# Fitting a minibinder to a homing endonuclease surface

How can a helix cover a greasy protein surface while accommodating the polar groups in and around it? That was the problem posed by a DOD-type homing endonuclease domain-containing protein from Thermoprotei, whose largely helical site mixed aliphatic and aromatic side chains with hydroxyls and charges.

Target sequence: MGEGLKSTPAVLMWLLTGSAYLLGWIIGDGGLYKLNYSGDRTEYRVVVTQKDLSIAMRCLVPLFESLCSLLNVASKVRILTGSTRVEVRVSSKRLYEHFTSLLARLPEFTEREKRLFIAGFYMAEGEKSGRRVRMWNKNKQLLELLGSWLKEFGIEKFSVYLDDKRHGVYVLEISNKYRHQFFNIIYGVENFKADD

Starting minibinder, 78 residues: MKDITEEDIEKILDEIEKEKDPEKKFKLFLKAKKWIIYAKNLTHLERAAFKMRFHILLFNAIKSSDYIKKNSDILSGL

Structure prediction before any mutation:
């Protein structure tokens, strides 16, 4: 990585941290798929979903295009529109392996990678009101890992608990006294307000 | 436009990240967009890296600020 003559420190830094941000979003509201078709054909998909087509076009597509440029991935970034959600998809084994490799080293993330992962994940799975800090996922172990990272940042009081028995959905909830600290650390803002 | 450097772009993107006032942050986004598009001495990879950081910052700002969301159309196209 740092051994390439055509890479500067800024290029490497934003490749890694932009990848962590997108990974958070992929894990929260997307997926990494290996699809086996008849005739021994395999497709590798990297997917993020978003409700707002305008946001997907203005933010997600350019973000993936930039990452593909940095990784020399020739595959096109596609938008597939449905009635309720938009899918942003890249079909690329190289990109798929980039993200699966990054996911495998999640416990070894740097402080910056941790912050950016949480930022992307919260965009996908976080409570949008900004009045409480809650994040939902079926993967309890993932939420526990995120809690441990937040503890490293000084957010000492949080809980992970089963929120929806019917669907097996857990929530990581941060004590409200740390709400402003959370949004400052993760997004650099004192007040977070997102509309759905 | 003066000769915009990689360091200049890093600095303005850092300012965007730290800025708390939505109107000031929006103006910084406009300036950063112009610099990333028109800076003559960026490599292909440097421009891609700055576009990536720009869009992360923009998306976070859209989701955290009604002002930026409402005014964000002019920030697209990078």
């Amino acid at each position: 990585m740092g051994e390439g003559l055509k890479s500067t420190p800024a290029v490497l830094m934003w490749l890694l941290t932009g990848s962590a941000y997108l990974l958070g979003w992929i894990i929260g509201d997307g997926g990494l798929y290996k699809l086996n078709y008849s005739g021994d054909r395999t497709e590798y998909r990297v997917v993020v979903t978003q409700k707002d087509l305008s946001i997907a076009m203005r933010c997600l597509v350019p973000l993936f295009e930039s990452l593909c440029s940095l990784l020399n991935v020739a595959s096109k970034v596609r938008i597939l529109t449905g009635s309720t959600r938009v899918e942003v998809r890249v079909s690329s084994k190289r990109l798929y392996e980039h993200f699966t490799s990054l996911l495998a080293r999640l416990p070894e993330f740097t402080e910056r990678e941790k912050r950016l992962f949480i930022a992307g994940f919260y965009m996908a799975e976080g409570e949008k009101s900004g009045r409480r800090v809650r994040m939902w996922n079926k993967n309890k172990q993932l939420l526990e890992l995120l809690g441990s990272w937040l503890k490293e940042f000084g957010i000492e009081k949080f809980s992970v608990y089963l929120d929806d028995k019917r669907h097996g959905v857990y929530v990581l909830e941060i004590s409200n006294k740390y709400r402003h600290q959370f949004f400052n650390i993760i997004y650099g803002v004192e007040n977070f307000k997102a509309d759905d | 436009m003066k000769d915009i450097t990689e360091e200049d772009i890093e600095k303005i993107l850092d300012e965007i990240e730290k800025e708390k006032d939505p109107e000031k942050k929006f103006k910084l986004f406009l300036k950063a967009k112009k610099w990333i598009i028109y800076a003559k001495n960026l490599t292909h990879l440097e421009r891609a890296a700055f576009k990536m950081r720009f869009h992360i910052l923009l998306f976070n700002a859209i989701k955290s600020s009604d002002y930026i969301k409402k005014n964000s159309d002019i920030l697209s196209g990078l």

Every structure and binding effect described here was computed, not measured. Mutations were made in the binder, each mutant being built on the running best and compared with it.

## The ends of helix 3

The Ala49Met and Ser64Phe mutant was predicted to be a far worse binder than the starting design. Met49 exchanged alanine's contacts with target Val11 and Leu70 for Trp14, while Phe64 reached beyond target Phe192 to Phe183, Tyr187 and Val189. Binder Leu45, Glu46 and Asp66 lost contacts, suggesting that the added bulk disturbed the fit.

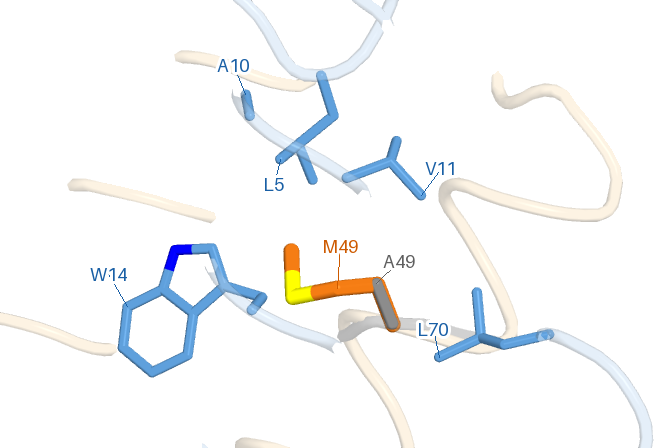
Ala49Met is shown with the old side chain gray, the new one orange, and target residues, including Val11, Trp14 and Leu70, blue. In every panel, a dashed line is a polar contact in that particular model; the text follows the consensus of the predictions, so the two can differ.

According to the prediction, Leu45Met bound worse than the running best. Methionine still touched target Val11 and Leu70, but binder Asn60 lost its hydrogen bond to target Tyr21, and binder Asp66 its salt bridge to target Lys193. The cost may have arisen away from the mutation.

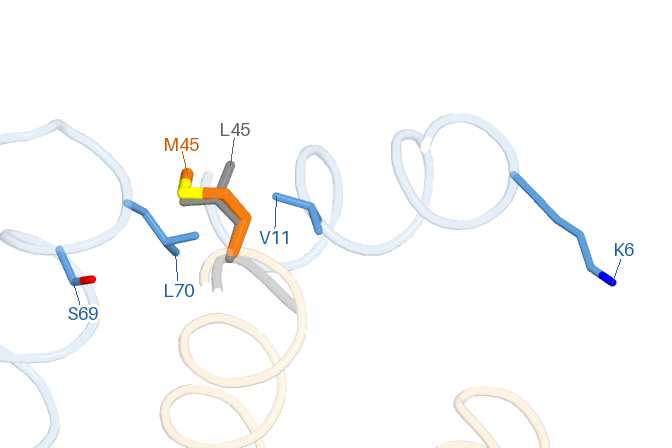
Leu45Met is shown beside target Val11 and Leu70.

## The middle of helix 3 and its surroundings

With Met52Asn and Lys63Met, the modelled grip was far worse, and no reliable pose emerged. Met52 had rested against target Gly18, Ser66, Leu67 and Leu70, and Lys63 against target Met123. A short, polar asparagine plausibly suited the leucines poorly, though either mutation could have been responsible.

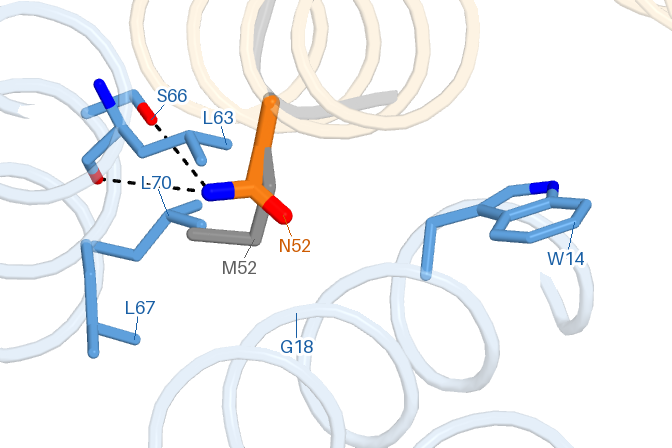
Met52Asn appears among target Gly18, Ser66, Leu67 and Leu70.

When Ser64Gln and Asp73Tyr were applied, binding was expected to weaken. Gln64 kept serine's contact with target Phe192. Tyr73 lay against target Arg58 but, being neutral, could not replace aspartate's salt bridge. The bridge to target Lys193 also disappeared, so lost charge pairing was a possible cause.

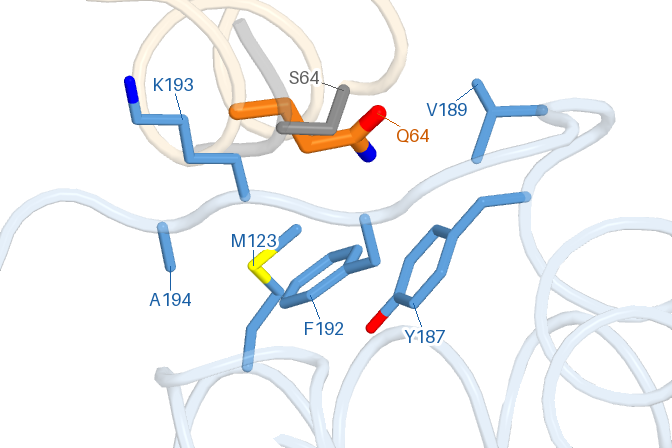
Ser64Gln is drawn near target Phe192 and Lys193.

The computed outcome for Met52Lys with Phe59Trp was a large loss against the running best. The binder could not be placed with confidence. Lysine brought charge to a position that had faced leucines, and tryptophan enlarged a ring that had met target Trp25, Ile55, Cys59 and Met123, perhaps crowding them.

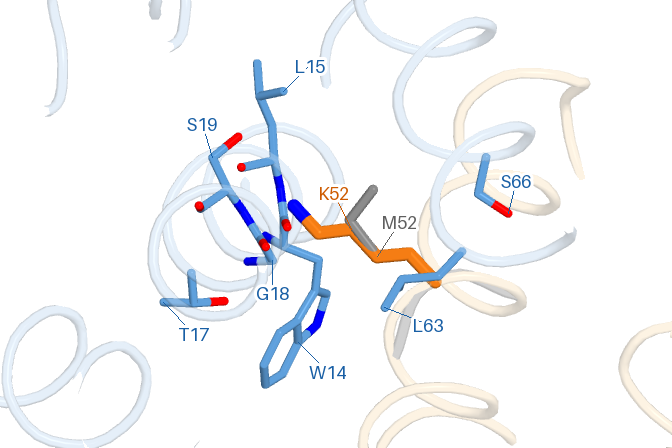
Met52Lys, laid onto the earlier design's pose, is shown with target Gly18, Leu63 and Ser66.

Benchmarked against the running best, the Glu10Tyr and His55Met mutant ranked far lower for predicted binding. Glu10 had only grazed target Ala10, whereas His55 had leaned on target Pro62 and Leu63. Losing that flat ring might have mattered, but there was no dependable pose to check.

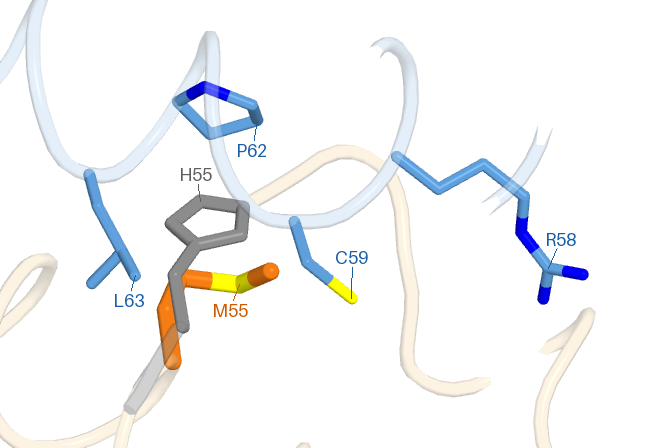
His55Met appears beside target Pro62 and Leu63.

The Glu6Asn and Lys51Tyr mutant was modelled as a far worse binder, with no settled position on the target. Glu6 had scarcely reached target Thr8 and Ala10, and Lys51 had just brushed target Ser66. Such faint contacts did not explain the result.

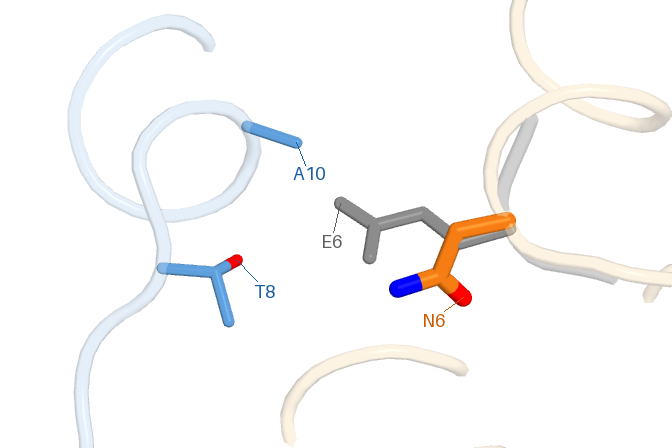
Glu6Asn, overlaid on the earlier design's pose, is shown with target Thr8 and Ala10.

By the prediction, Glu46Tyr with Met52Phe bound far worse. Tyr46 kept target Val11 but lost Thr8. Phe52 gained target Ser19, Leu63 and a backbone hydrogen bond to Ser66 while leaving Leu70. The binder shifted and lost its polar links to target Tyr21 and Lys193, possibly to make room for the rings.

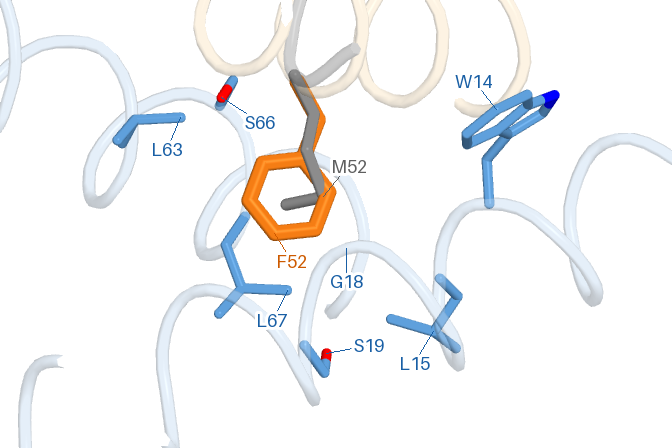
Met52Phe is drawn among target Gly18, Ser19, Leu63 and Leu67.

With Met52Ala and Lys63Leu, the computed grip was far worse and the pose uncertain. Alanine removed most of the side chain that had covered target Leu67 and Leu70, while leucine replaced a long, charged neighbour of target Met123. Their effects could not be separated.

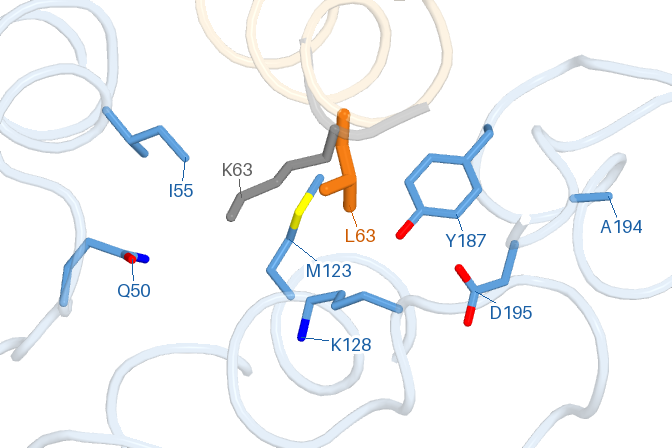
Lys63Leu appears near target Ile55, Met123 and Tyr187.

## Around target Tyr21 and Trp14

When Asn60His was applied, binding was expected to strengthen. Histidine preserved the hydrogen bond to target Tyr21 and the contacts with Met123 and Tyr187, and added packing against Tyr21 itself. A ring able to do both jobs apparently outweighed a lost salt bridge to target Lys193. This mutant replaced the starting design as the running best.

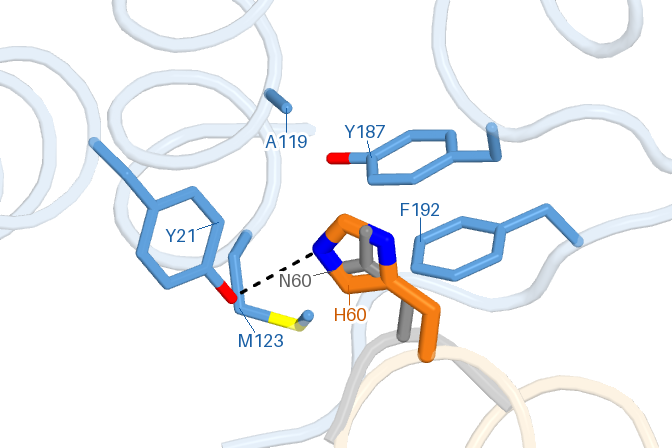
Asn60His is shown with target Tyr21, Met123 and Tyr187.

The predicted outcome for Arg53Gly with Ile62Met was a gain, and both were carried forward. Glycine gave up most of arginine's contact with target Trp14, while Met62, like isoleucine, only skimmed target Cys59. Binder Ala49 picked up target Leu70. Removing arginine may have let the helix settle, but the contacts offered no clear explanation.

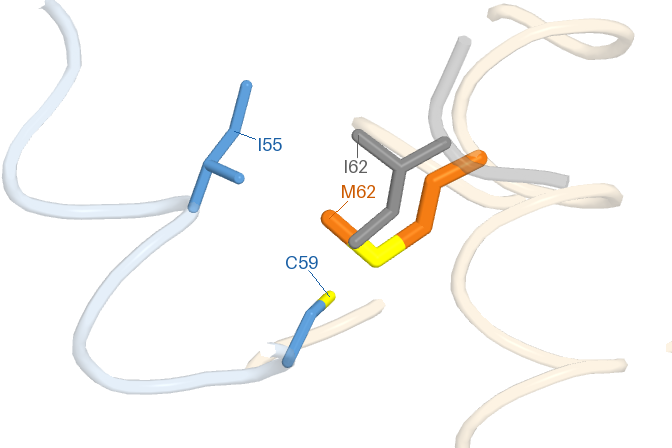
Ile62Met is drawn beside target Ile55 and Cys59.

## The patch around target Gly18 and Leu67

Against the new running best, Met52Gly ranked far lower for computed binding. Methionine's packing with target Gly18, Ser66, Leu67 and Leu70 gave way to glancing contact with Leu63 and Ser66. Glycine probably left a hydrophobic hollow unfilled and may also have loosened the helix.

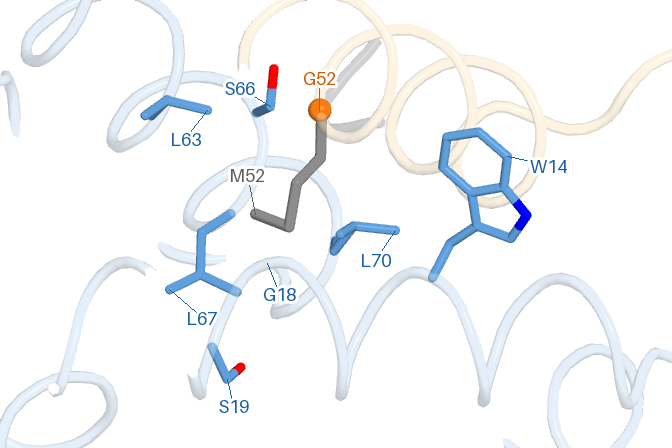
Met52Gly appears with target Gly18, Leu63, Ser66 and Leu67.

The Met52Glu mutant was predicted to be a far worse binder, and it lacked a trustworthy pose. Glutamate has roughly methionine's reach, but stripping water from its charge beside target Leu67 and Leu70 would likely be costly.

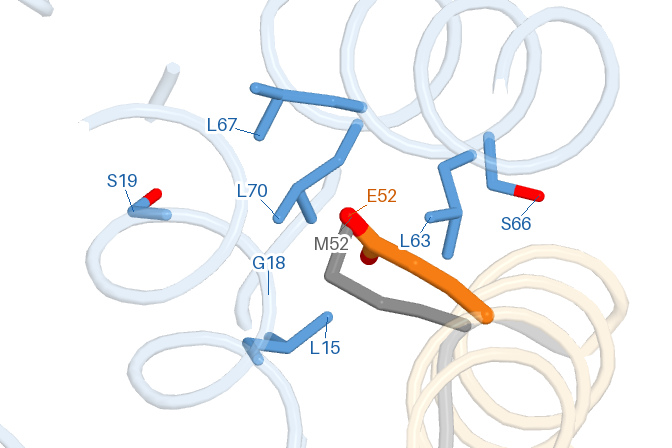
Met52Glu is shown among target Gly18, Leu67 and Leu70.

According to the prediction, Met52Phe with Phe59Ala bound worse. Phe52 kept methionine's partners and added target Leu22 and Leu63, while Ala59 lost target Trp25, Ile55 and Met123, retaining only Cys59. Binder Ala49 and Ile56 also lost packing, so the new ring may have gained contacts at its neighbours' expense.

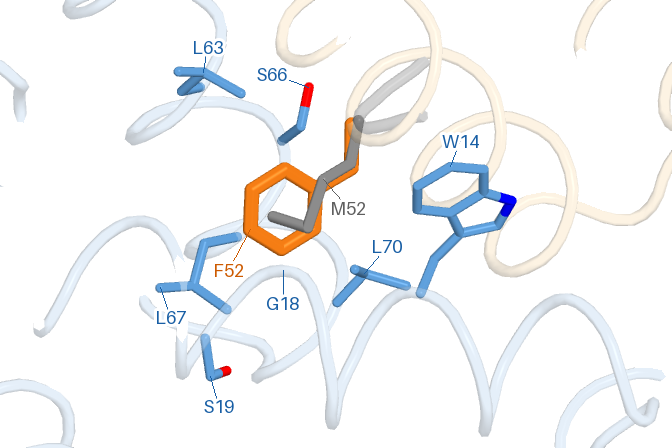
Met52Phe is drawn with target Gly18, Leu63, Leu67 and Leu70.

## Along helix 3 and into helix 4

With Leu45Lys and His60Phe, the modelled grip was about the same, and neither was kept. Lys45 held target Leu70 but lost Val11. Phe60 gave up the hydrogen bond to target Tyr21 while adding Leu116 and Ala119, so broader hydrophobic contact may have balanced the losses.

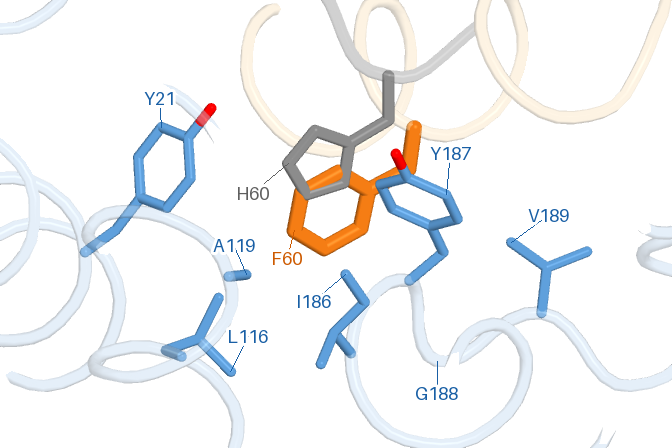
His60Phe appears among target Tyr21, Leu116, Ala119 and Tyr187.

When Phe59Ala and Asp73His were applied, binding was expected to strengthen, and this mutant became the running best. Ala59 again retained only target Cys59, and His73 surrendered the salt bridge to target Arg58. However, binder Met52, Leu58 and Met62 gained target Leu63, Cys59 and Ser54, respectively. Shedding the phenyl ring perhaps let the helix sit closer, but Phe59Ala had also appeared in a losing pair, and neither mutation was tested alone.

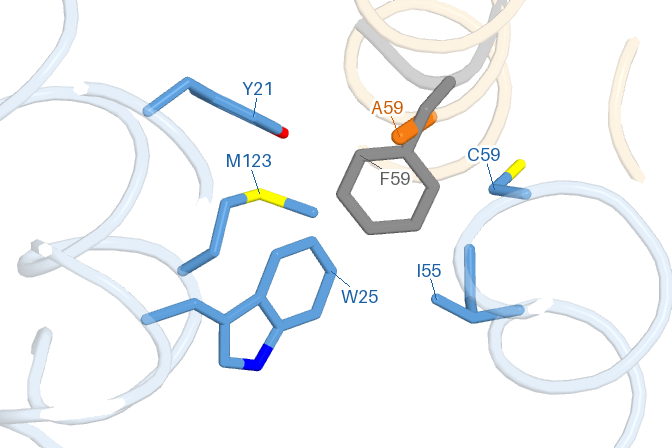
Phe59Ala is shown with target Trp25, Ile55, Cys59 and Met123.

The computed outcome for Lys20Ala with Leu45Lys was a wash, leaving the running best in place. Binder loop position 20 had no lasting target contact in either form. Lys45 lost target Val11 but lay along Leu70 and hydrogen-bonded to its backbone, seemingly an even trade.

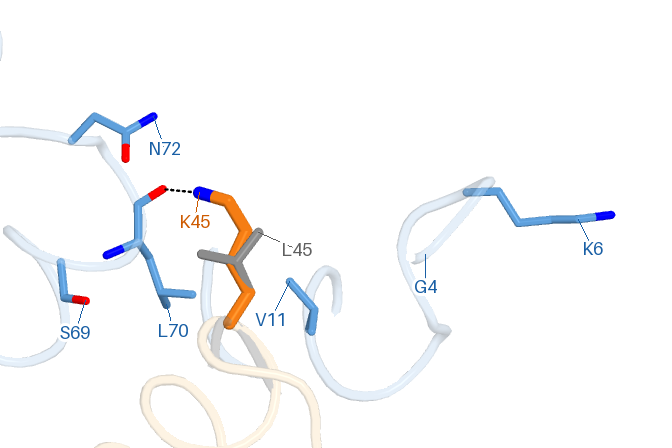
Leu45Lys is drawn beside target Val11, Ser69 and Leu70.

Benchmarked against the running best, Ser64Gln with Ser76Asp ranked about equally for predicted binding and was not retained. Gln64 made fuller contact with target Phe192, and Asp76, in a loop, turned a faint touch on target Arg58 into a salt bridge. Binder Ser72 lost its hydrogen bond to that arginine, possibly cancelling the benefit.

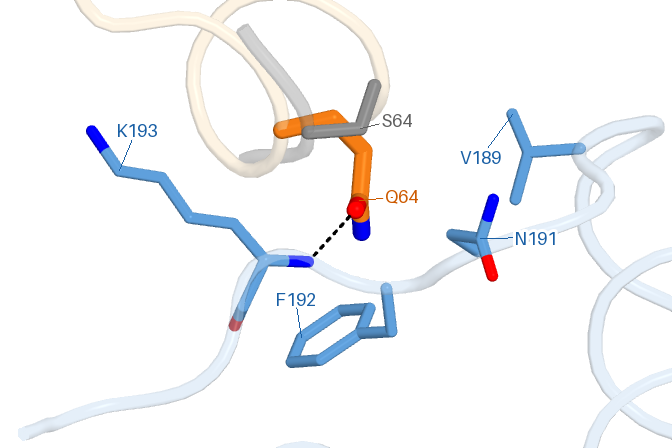
Ser64Gln appears near target Phe192 and Lys193.

## The whole interface

The best design overall carried Arg53Gly, Phe59Ala, Asn60His, Ile62Met and Asp73His. It was predicted to bind far better than the start, with a confidently modelled interface.

Final sequence: MKDITEEDIEKILDEIEKEKDPEKKFKLFLKAKKWIIYAKNLTHLERAAFKMGFHILLAHAMKSSDYIKKNSHILSGL

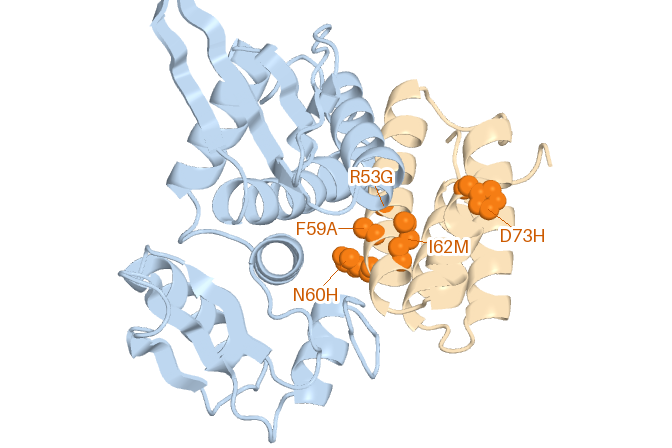
The final complex is shown with the target pale blue, the binder pale orange, and side chains that differ from the start as orange spheres.

The predictions favored an interface carried by binder helix 3, with a flexible, hydrophobic methionine at position 52 against target Leu63, Leu67 and Leu70. At binder position 60 they favored a ring against target Tyr21 and Tyr187: histidine helped on its own, and phenylalanine was comparable within a pair. Binder Leu45, Ala49, His55, Ile56 and Lys63 supplied further packing, with lysine tolerated at 45. From helix 4, Lys69 and Ser72 made polar links to target Asp52 and Arg58.

Small residues at binder positions 53 and 59 were favored alongside Met62 and His73, respectively. The clearest thing to avoid was replacing Met52: glycine or glutamate alone brought large predicted losses, and every pair that changed it also lost. Adding bulk at 49 and 64 together was likewise disfavored, and more contacts at one position did not reliably improve predicted binding.